# Nanobody design review: RuvC from Prevotella

The target is the crossover junction endodeoxyribonuclease RuvC from Prevotella.

Target sequence: MAIKQTVSKQSGETPEKVILSIDGATKTGYAIWRNGAIVKSGTKQLSRKNGKRLNEYRKWLLDTVVEWQVTNIIAEDIYREHNHLMDKTYKALSQIQGVTEMASEETHTESKFINPLTVKRYMINGTTCNRAKDKQRMINRVTALGYNLETPTADDEADAIGIMLYYLDSHDLPITHPKK

Starting nanobody, numbered sequentially like the target: QVQLVESGGGLVQAGGSLRLSCAASGRTSGIKHLGWFRQAPGKEREIVGAISKVVGITYYADSVRGRVTISRDYAQNTVYLQMNSLKPEDTAVYYCAAIRTMITPDNLNVPEDAYWGQGTQVTVSS

Modelled complex:
Amino acid sequence: MAIKQTVSKQSGETPEKVILSIDGATKTGYAIWRNGAIVKSGTKQLSRKNGKRLNEYRKWLLDTVVEWQVTNIIAEDIYREHNHLMDKTYKALSQIQGVTEMASEETHTESKFINPLTVKRYMINGTTCNRAKDKQRMINRVTALGYNLETPTADDEADAIGIMLYYLDSHDLPITHPKK
Amino acid sequence: QVQLVESGGGLVQAGGSLRLSCAASGRTSGIKHLGWFRQAPGKEREIVGAISKVVGITYYADSVRGRVTISRDYAQNTVYLQMNSLKPEDTAVYYCAAIRTMITPDNLNVPEDAYWGQGTQVTVSS
């Protein structure tokens, strides 16, 4: 399915940038940025069956790109760390990343994959020494900025917001956080 | 262009505390950090610390680590420097800066391309 990407909503010539950030997994976190603010974030629960999971992820991603007229997809990159990533998990995440890359090509969106350690350092000065503590610190930081997560334990949503904030800052794009 | 106005300086006894404020106004596009710097008479300006504009992560120079805290007002546009256990060597003009480059632990230099406030004098008597 080919999806047209060009949208002009202003008197100027430059198309509006709409960014979708993704922490791709069986429970996928996401955030959508438009006009200087994160206007939507949440989680998408996918099937535990591998083929069904990939079909559901692809459908959700394409639908989201069309609904929001997404121009840029920013996703968590896969990395291997000693003592962290099991072979099964690495394979599953690699398959999700492949679907993201295909969707980017199909929809003519720009895509970029960002190292999760870079995002963690940016958001919380985090290390890999205590992953449970780092997840809670990410939730706390995102919540302190004013974002309301769908659940108190929505670490995937928090990570997707973190990916977004890092990308916006590194590319000099504006962001206004929600008021508390 | 961003405008920065510092306040809260003054005279304080050694061991005392002060809280400096920096009110920021105007355009903030391209600003990565808000920082505090100081310049003692006859010395080069040096970093005290910085806070990332977007997410609020803080960085401190070793000379002040543990004695200062940088924070932001969540209503935005104001950055604070809380200084405790002040020493006579902390006597300096303190400047707020809007920094356009990324600050890292390995790069705590005075930025070449920053917007500066007028400064506020802090004097610590022995």

All structures and changes in binding described here come from computation, not measurement.

## V55F

The binder's V55, in CDR2, rests against target residues Y122, M123 and L165. With V55F, the binder may well bind much less avidly than the starting design, which remains the reference. The variant cannot be placed reliably on the target, perhaps because this hydrophobic site has no room for a ring.

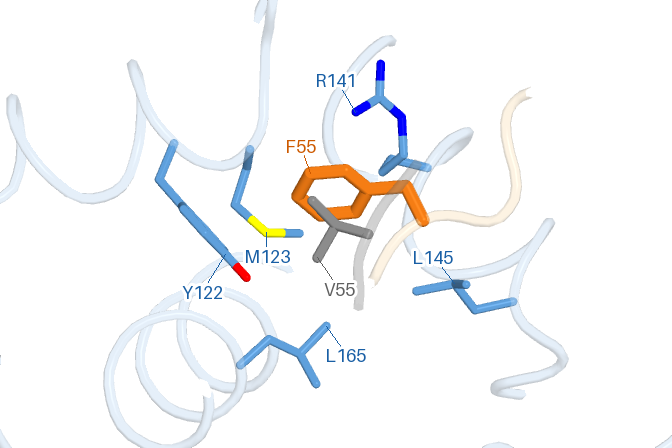
V55F near target Y122, M123 and L165, with the old side chain gray, the new one orange and target residues blue. Dashes in these pictures mark polar contacts in a single prediction; the discussion ignores those that don't recur across predictions.

## I57V and P111V

I57 in CDR2 touches the target's I124 and N125, while P111 in CDR3 makes no lasting contact. With both replacements, the binder likely ranks above the reference, and the pair is carried forward.

V57 keeps both neighbors and adds target M123, and the binder's G56 backbone gains a hydrogen bond to target R141. V111 stays uninvolved. A smaller side chain at 57 may let the loop settle closer, but neither replacement is tested alone.

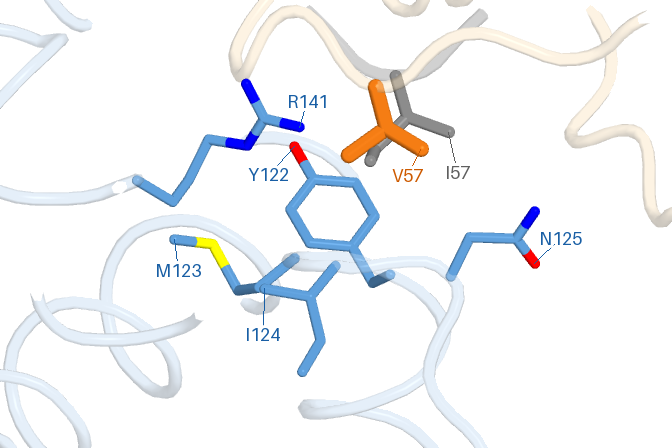
I57V beside target M123, I124, N125 and R141.

## M102F

M102 in CDR3 lies against the target's Y122, D169 and S170. Variant M102F behaves as an improved binder in the predictions and becomes the reference.

F102 retains those contacts and reaches target Y166. Its broad, nonpolar ring probably fits the two tyrosines better than a flexible methionine does. The gain comes despite the loss of the G56 hydrogen bond and a contact between binder P105 and target R121.

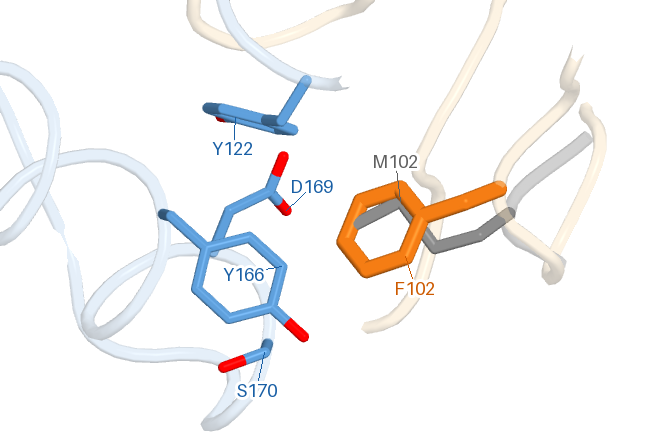
M102F among target Y122, Y166, D169 and S170.

## K32N and Y59Q

K32 in CDR1 forms salt bridges with the target's D169 and D172 and a hydrogen bond to the D169 backbone. Y59 in CDR2 leans on target N125. Against the target, the double variant is predicted to perform far worse than the reference and is dropped.

No dependable binding arrangement emerges. Asparagine lacks lysine's charge and reach, making the salt bridges a plausible casualty, though losing the tyrosine ring could also matter.

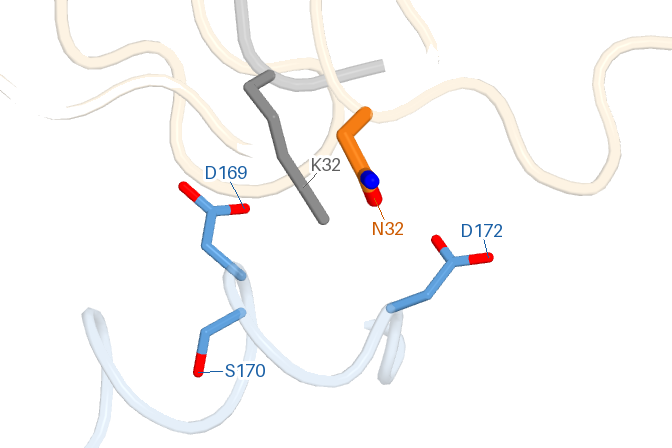
K32N near target D169, S170 and D172.

## V57E

In the current reference, the binder's V57 contacts target M123. Comparing V57E with the reference for predicted binding, the advantage goes to the reference by a wide margin, so valine stays.

E57 touches the target's I124 and N125 and forms a salt bridge with R141, which also hydrogen-bonds to the binder's V55 backbone. These gains may not repay the lost M123 contact and the cost of drawing a charged group out of water.

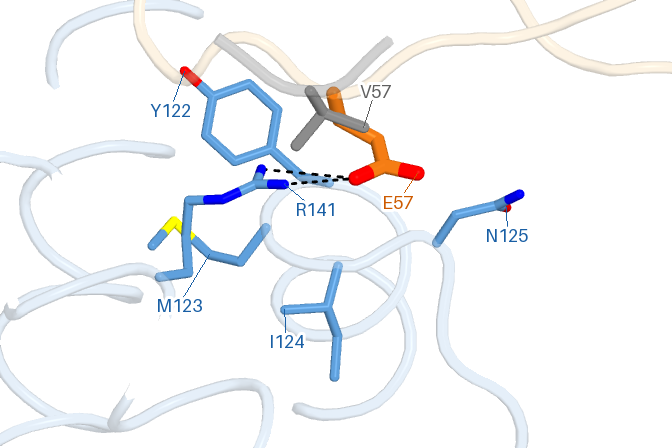
V57E beside target M123, I124, N125 and R141.

## V55I

The binder's V55 now nestles among target Y122, M123, L145 and L165. With V55I, the binder may well bind far less avidly, and the reference is unchanged.

I55 keeps three of these neighbors but loses L165. Since the side chain remains hydrophobic, shape is the likely problem: even one extra carbon seems to spoil the fit.

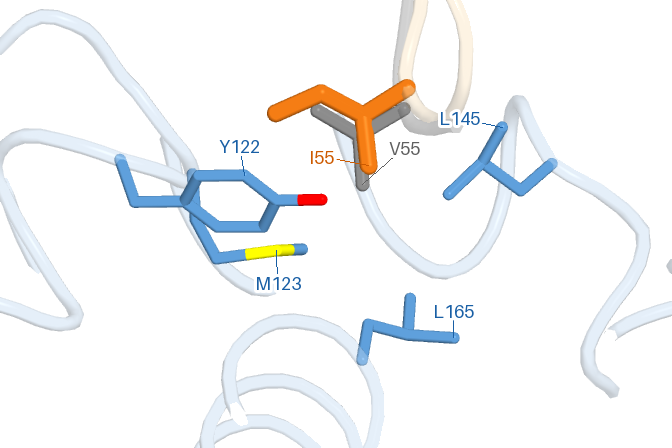
V55I among target Y122, M123, L145 and L165.

## F102Y

The binder's F102 sits against target Y122, Y166, D169 and S170. With F102Y, the binder likely ranks below the reference, so phenylalanine is retained.

Y102 only grazes Y122, D169 and S170, and no longer meets Y166. The added hydroxyl may be hard to accommodate, pushing the ring off its seat.

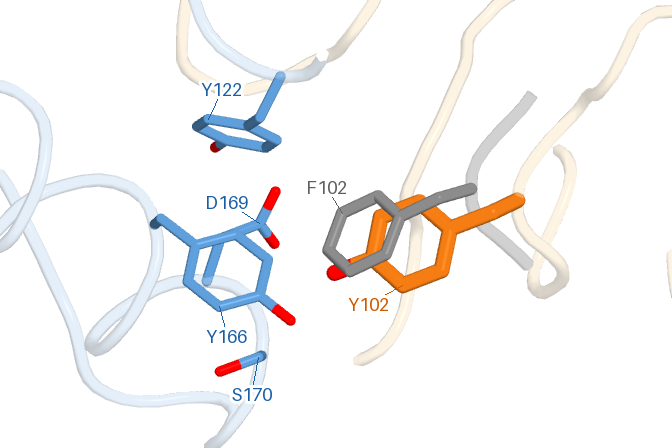
F102Y near target Y122, Y166, D169 and S170.

## T28I and V110E

Neither T28 in CDR1 nor V110 in CDR3 consistently touches the target. The variant with T28I and V110E behaves in the predictions as roughly equivalent to the reference and is not adopted. Both new side chains also stay clear of the target, which probably explains the indifference.

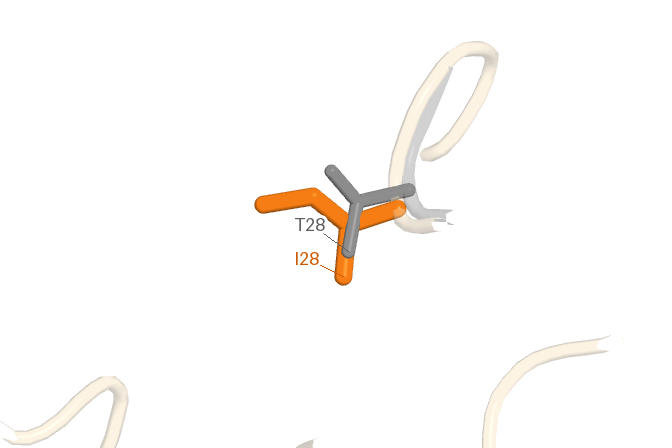
T28I, with no target residue close enough to be drawn.

## S29L and K53R

S29 in CDR1 and K53 in CDR2 have no persistent partners on the target. This variant is predicted to perform better against the target than the reference, and both replacements are kept.

L29 meets the target's loop residues D172 and L173, while R53 forms a salt bridge with target D169. Leucine offers more nonpolar surface than serine, and arginine's broad charged tip suits a carboxylate. Either or both could account for the gain.

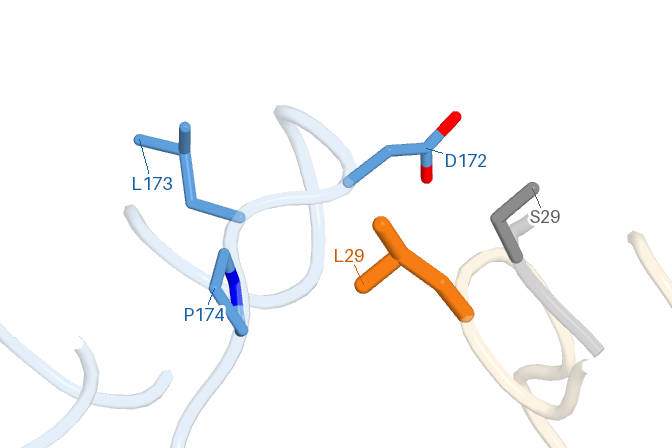
S29L beside target D172, L173 and P174.

## P105R

P105 in CDR3 just brushes the target's N125. Between P105R and the reference, predicted binding is close to a tie, and proline stays.

R105 donates a hydrogen bond to the N125 backbone. A bond at the edge of the interface may gain little over bonding to water, particularly when a flexible side chain must be held still.

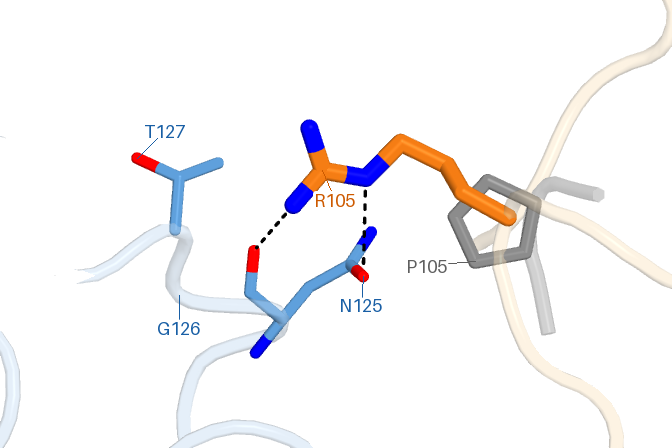
P105R near target N125, G126 and T127.

## V55Y

The binder's V55 still occupies the site lined by target Y122, M123, L145 and L165. With V55Y, the binder may well bind much less avidly, so the replacement is discarded.

As with phenylalanine, the model finds no convincing placement. All three larger side chains fare badly here, suggesting a tight limit on size.

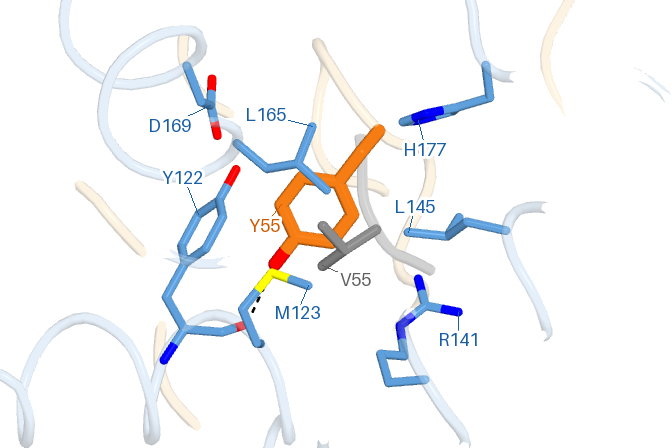
V55Y near target Y122, M123, L145 and L165.

## G56K

In this reference, G56 in CDR2 again hydrogen-bonds through its backbone to target R141. With G56K, the binder likely ranks far below the reference, which stands.

That bond survives. Binder R53 gains a hydrogen bond to the target's L173 backbone, and binder D106 a salt bridge with target R121. However, the binder's K32 loses both its salt bridge and its hydrogen bond to D169. Lysine may distort a turn that needs glycine's flexibility, or be repelled by R141, shifting the binder.

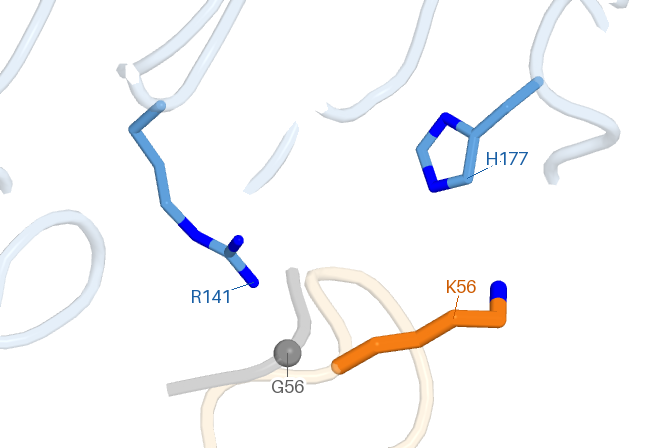
G56K near target R141 and H177.

## G30S

G30 in CDR1 makes only glancing contact with target D172. Variant G30S behaves as an improved binder in the predictions and takes over as the reference.

S30 touches D172 just as lightly, and the new contacts appear elsewhere. The binder's V55 backbone hydrogen-bonds to target R141, while framework residue Y74 bonds to the target's I175 backbone and rests against H177. Serine may steady CDR1 and adjust how the binder sits, but its own contacts do not explain the gain.

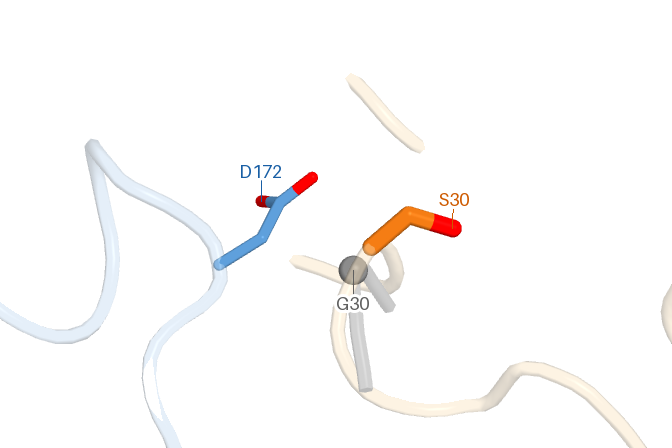
G30S beside target D172.

## L29M and V54E

The binder's L29 now touches target D172 and P174. V54 in CDR2 contacts target D169 and I175, and its backbone hydrogen-bonds to H177. The double variant is expected to perform far worse against the target than the reference and is set aside.

M29 keeps leucine's partners. E54 still touches I175 and has a hydrogen bond to H177, but loses D169. Repulsion between glutamate and that aspartate is a reasonable suspect, although the two replacements are not separated.

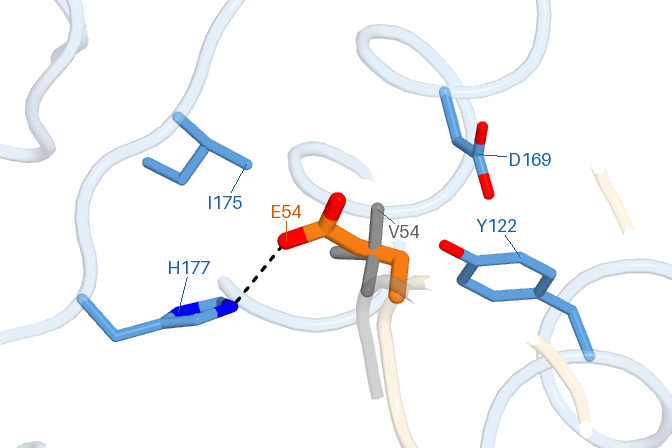
V54E among target Y122, D169, I175 and H177.

## L29E and V57F

The binder's L29 lies along target D172 and P174, and V57 against target M123 and N125. In predicted binding, the reference holds a large advantage over this variant, and neither replacement is kept.

E29 preserves its contacts but puts a negative charge beside D172. F57 touches target I124, N125 and R141 and, like E57, misses M123. Binder V54 gains target L165, but V55 loses L145, F102 loses Y166, and Y74 loses its bond to I175. The ring may lever the binder out of position, the charge may repel, or both.

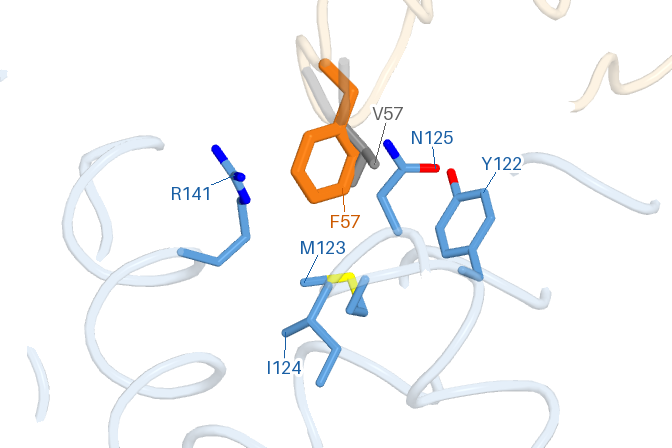
V57F beside target M123, I124, N125 and R141.

## The resulting design

The best design combines S29L, G30S, K53R, I57V, M102F and P111V. It is predicted to bind far better than the starting nanobody, with a confidently modelled interface.

Its sequence: QVQLVESGGGLVQAGGSLRLSCAASGRTLSIKHLGWFRQAPGKEREIVGAISRVVGVTYYADSVRGRVTISRDYAQNTVYLQMNSLKPEDTAVYYCAAIRTFITPDNLNVVEDAYWGQGTQVTVSS

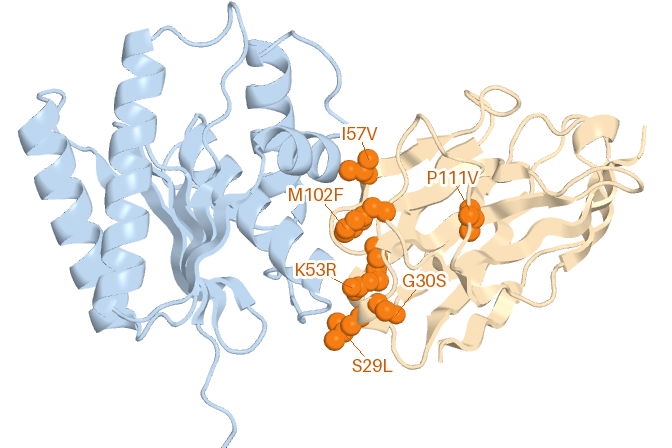
The whole complex, with the target pale blue, the binder pale orange and side chains that differ from the start as orange spheres.

## What this target wants

The predictions favor a compact CDR2 held close to the target. Valine at binder position 55 fits among target Y122, M123, L145 and L165. Around it, the binder keeps V54 against I175, G56 bonded to R141, and V57 against M123. In CDR3, phenylalanine at 102 suits the target's Y122 and Y166 better than methionine or tyrosine.

The target's acidic D169 and D172 appear to want positive partners, supplied by binder K32 and R53, though neither is tested alone. Nearby, the favored design has leucine at 29, serine at 30 and framework Y74 reaching the target's I175 and H177.

The predictions argue against enlarging binder positions 55 to 57 and, less certainly, against acidic residues at 29 or 54. A new salt bridge or hydrogen bond is no guarantee of progress, especially when existing contacts are given up.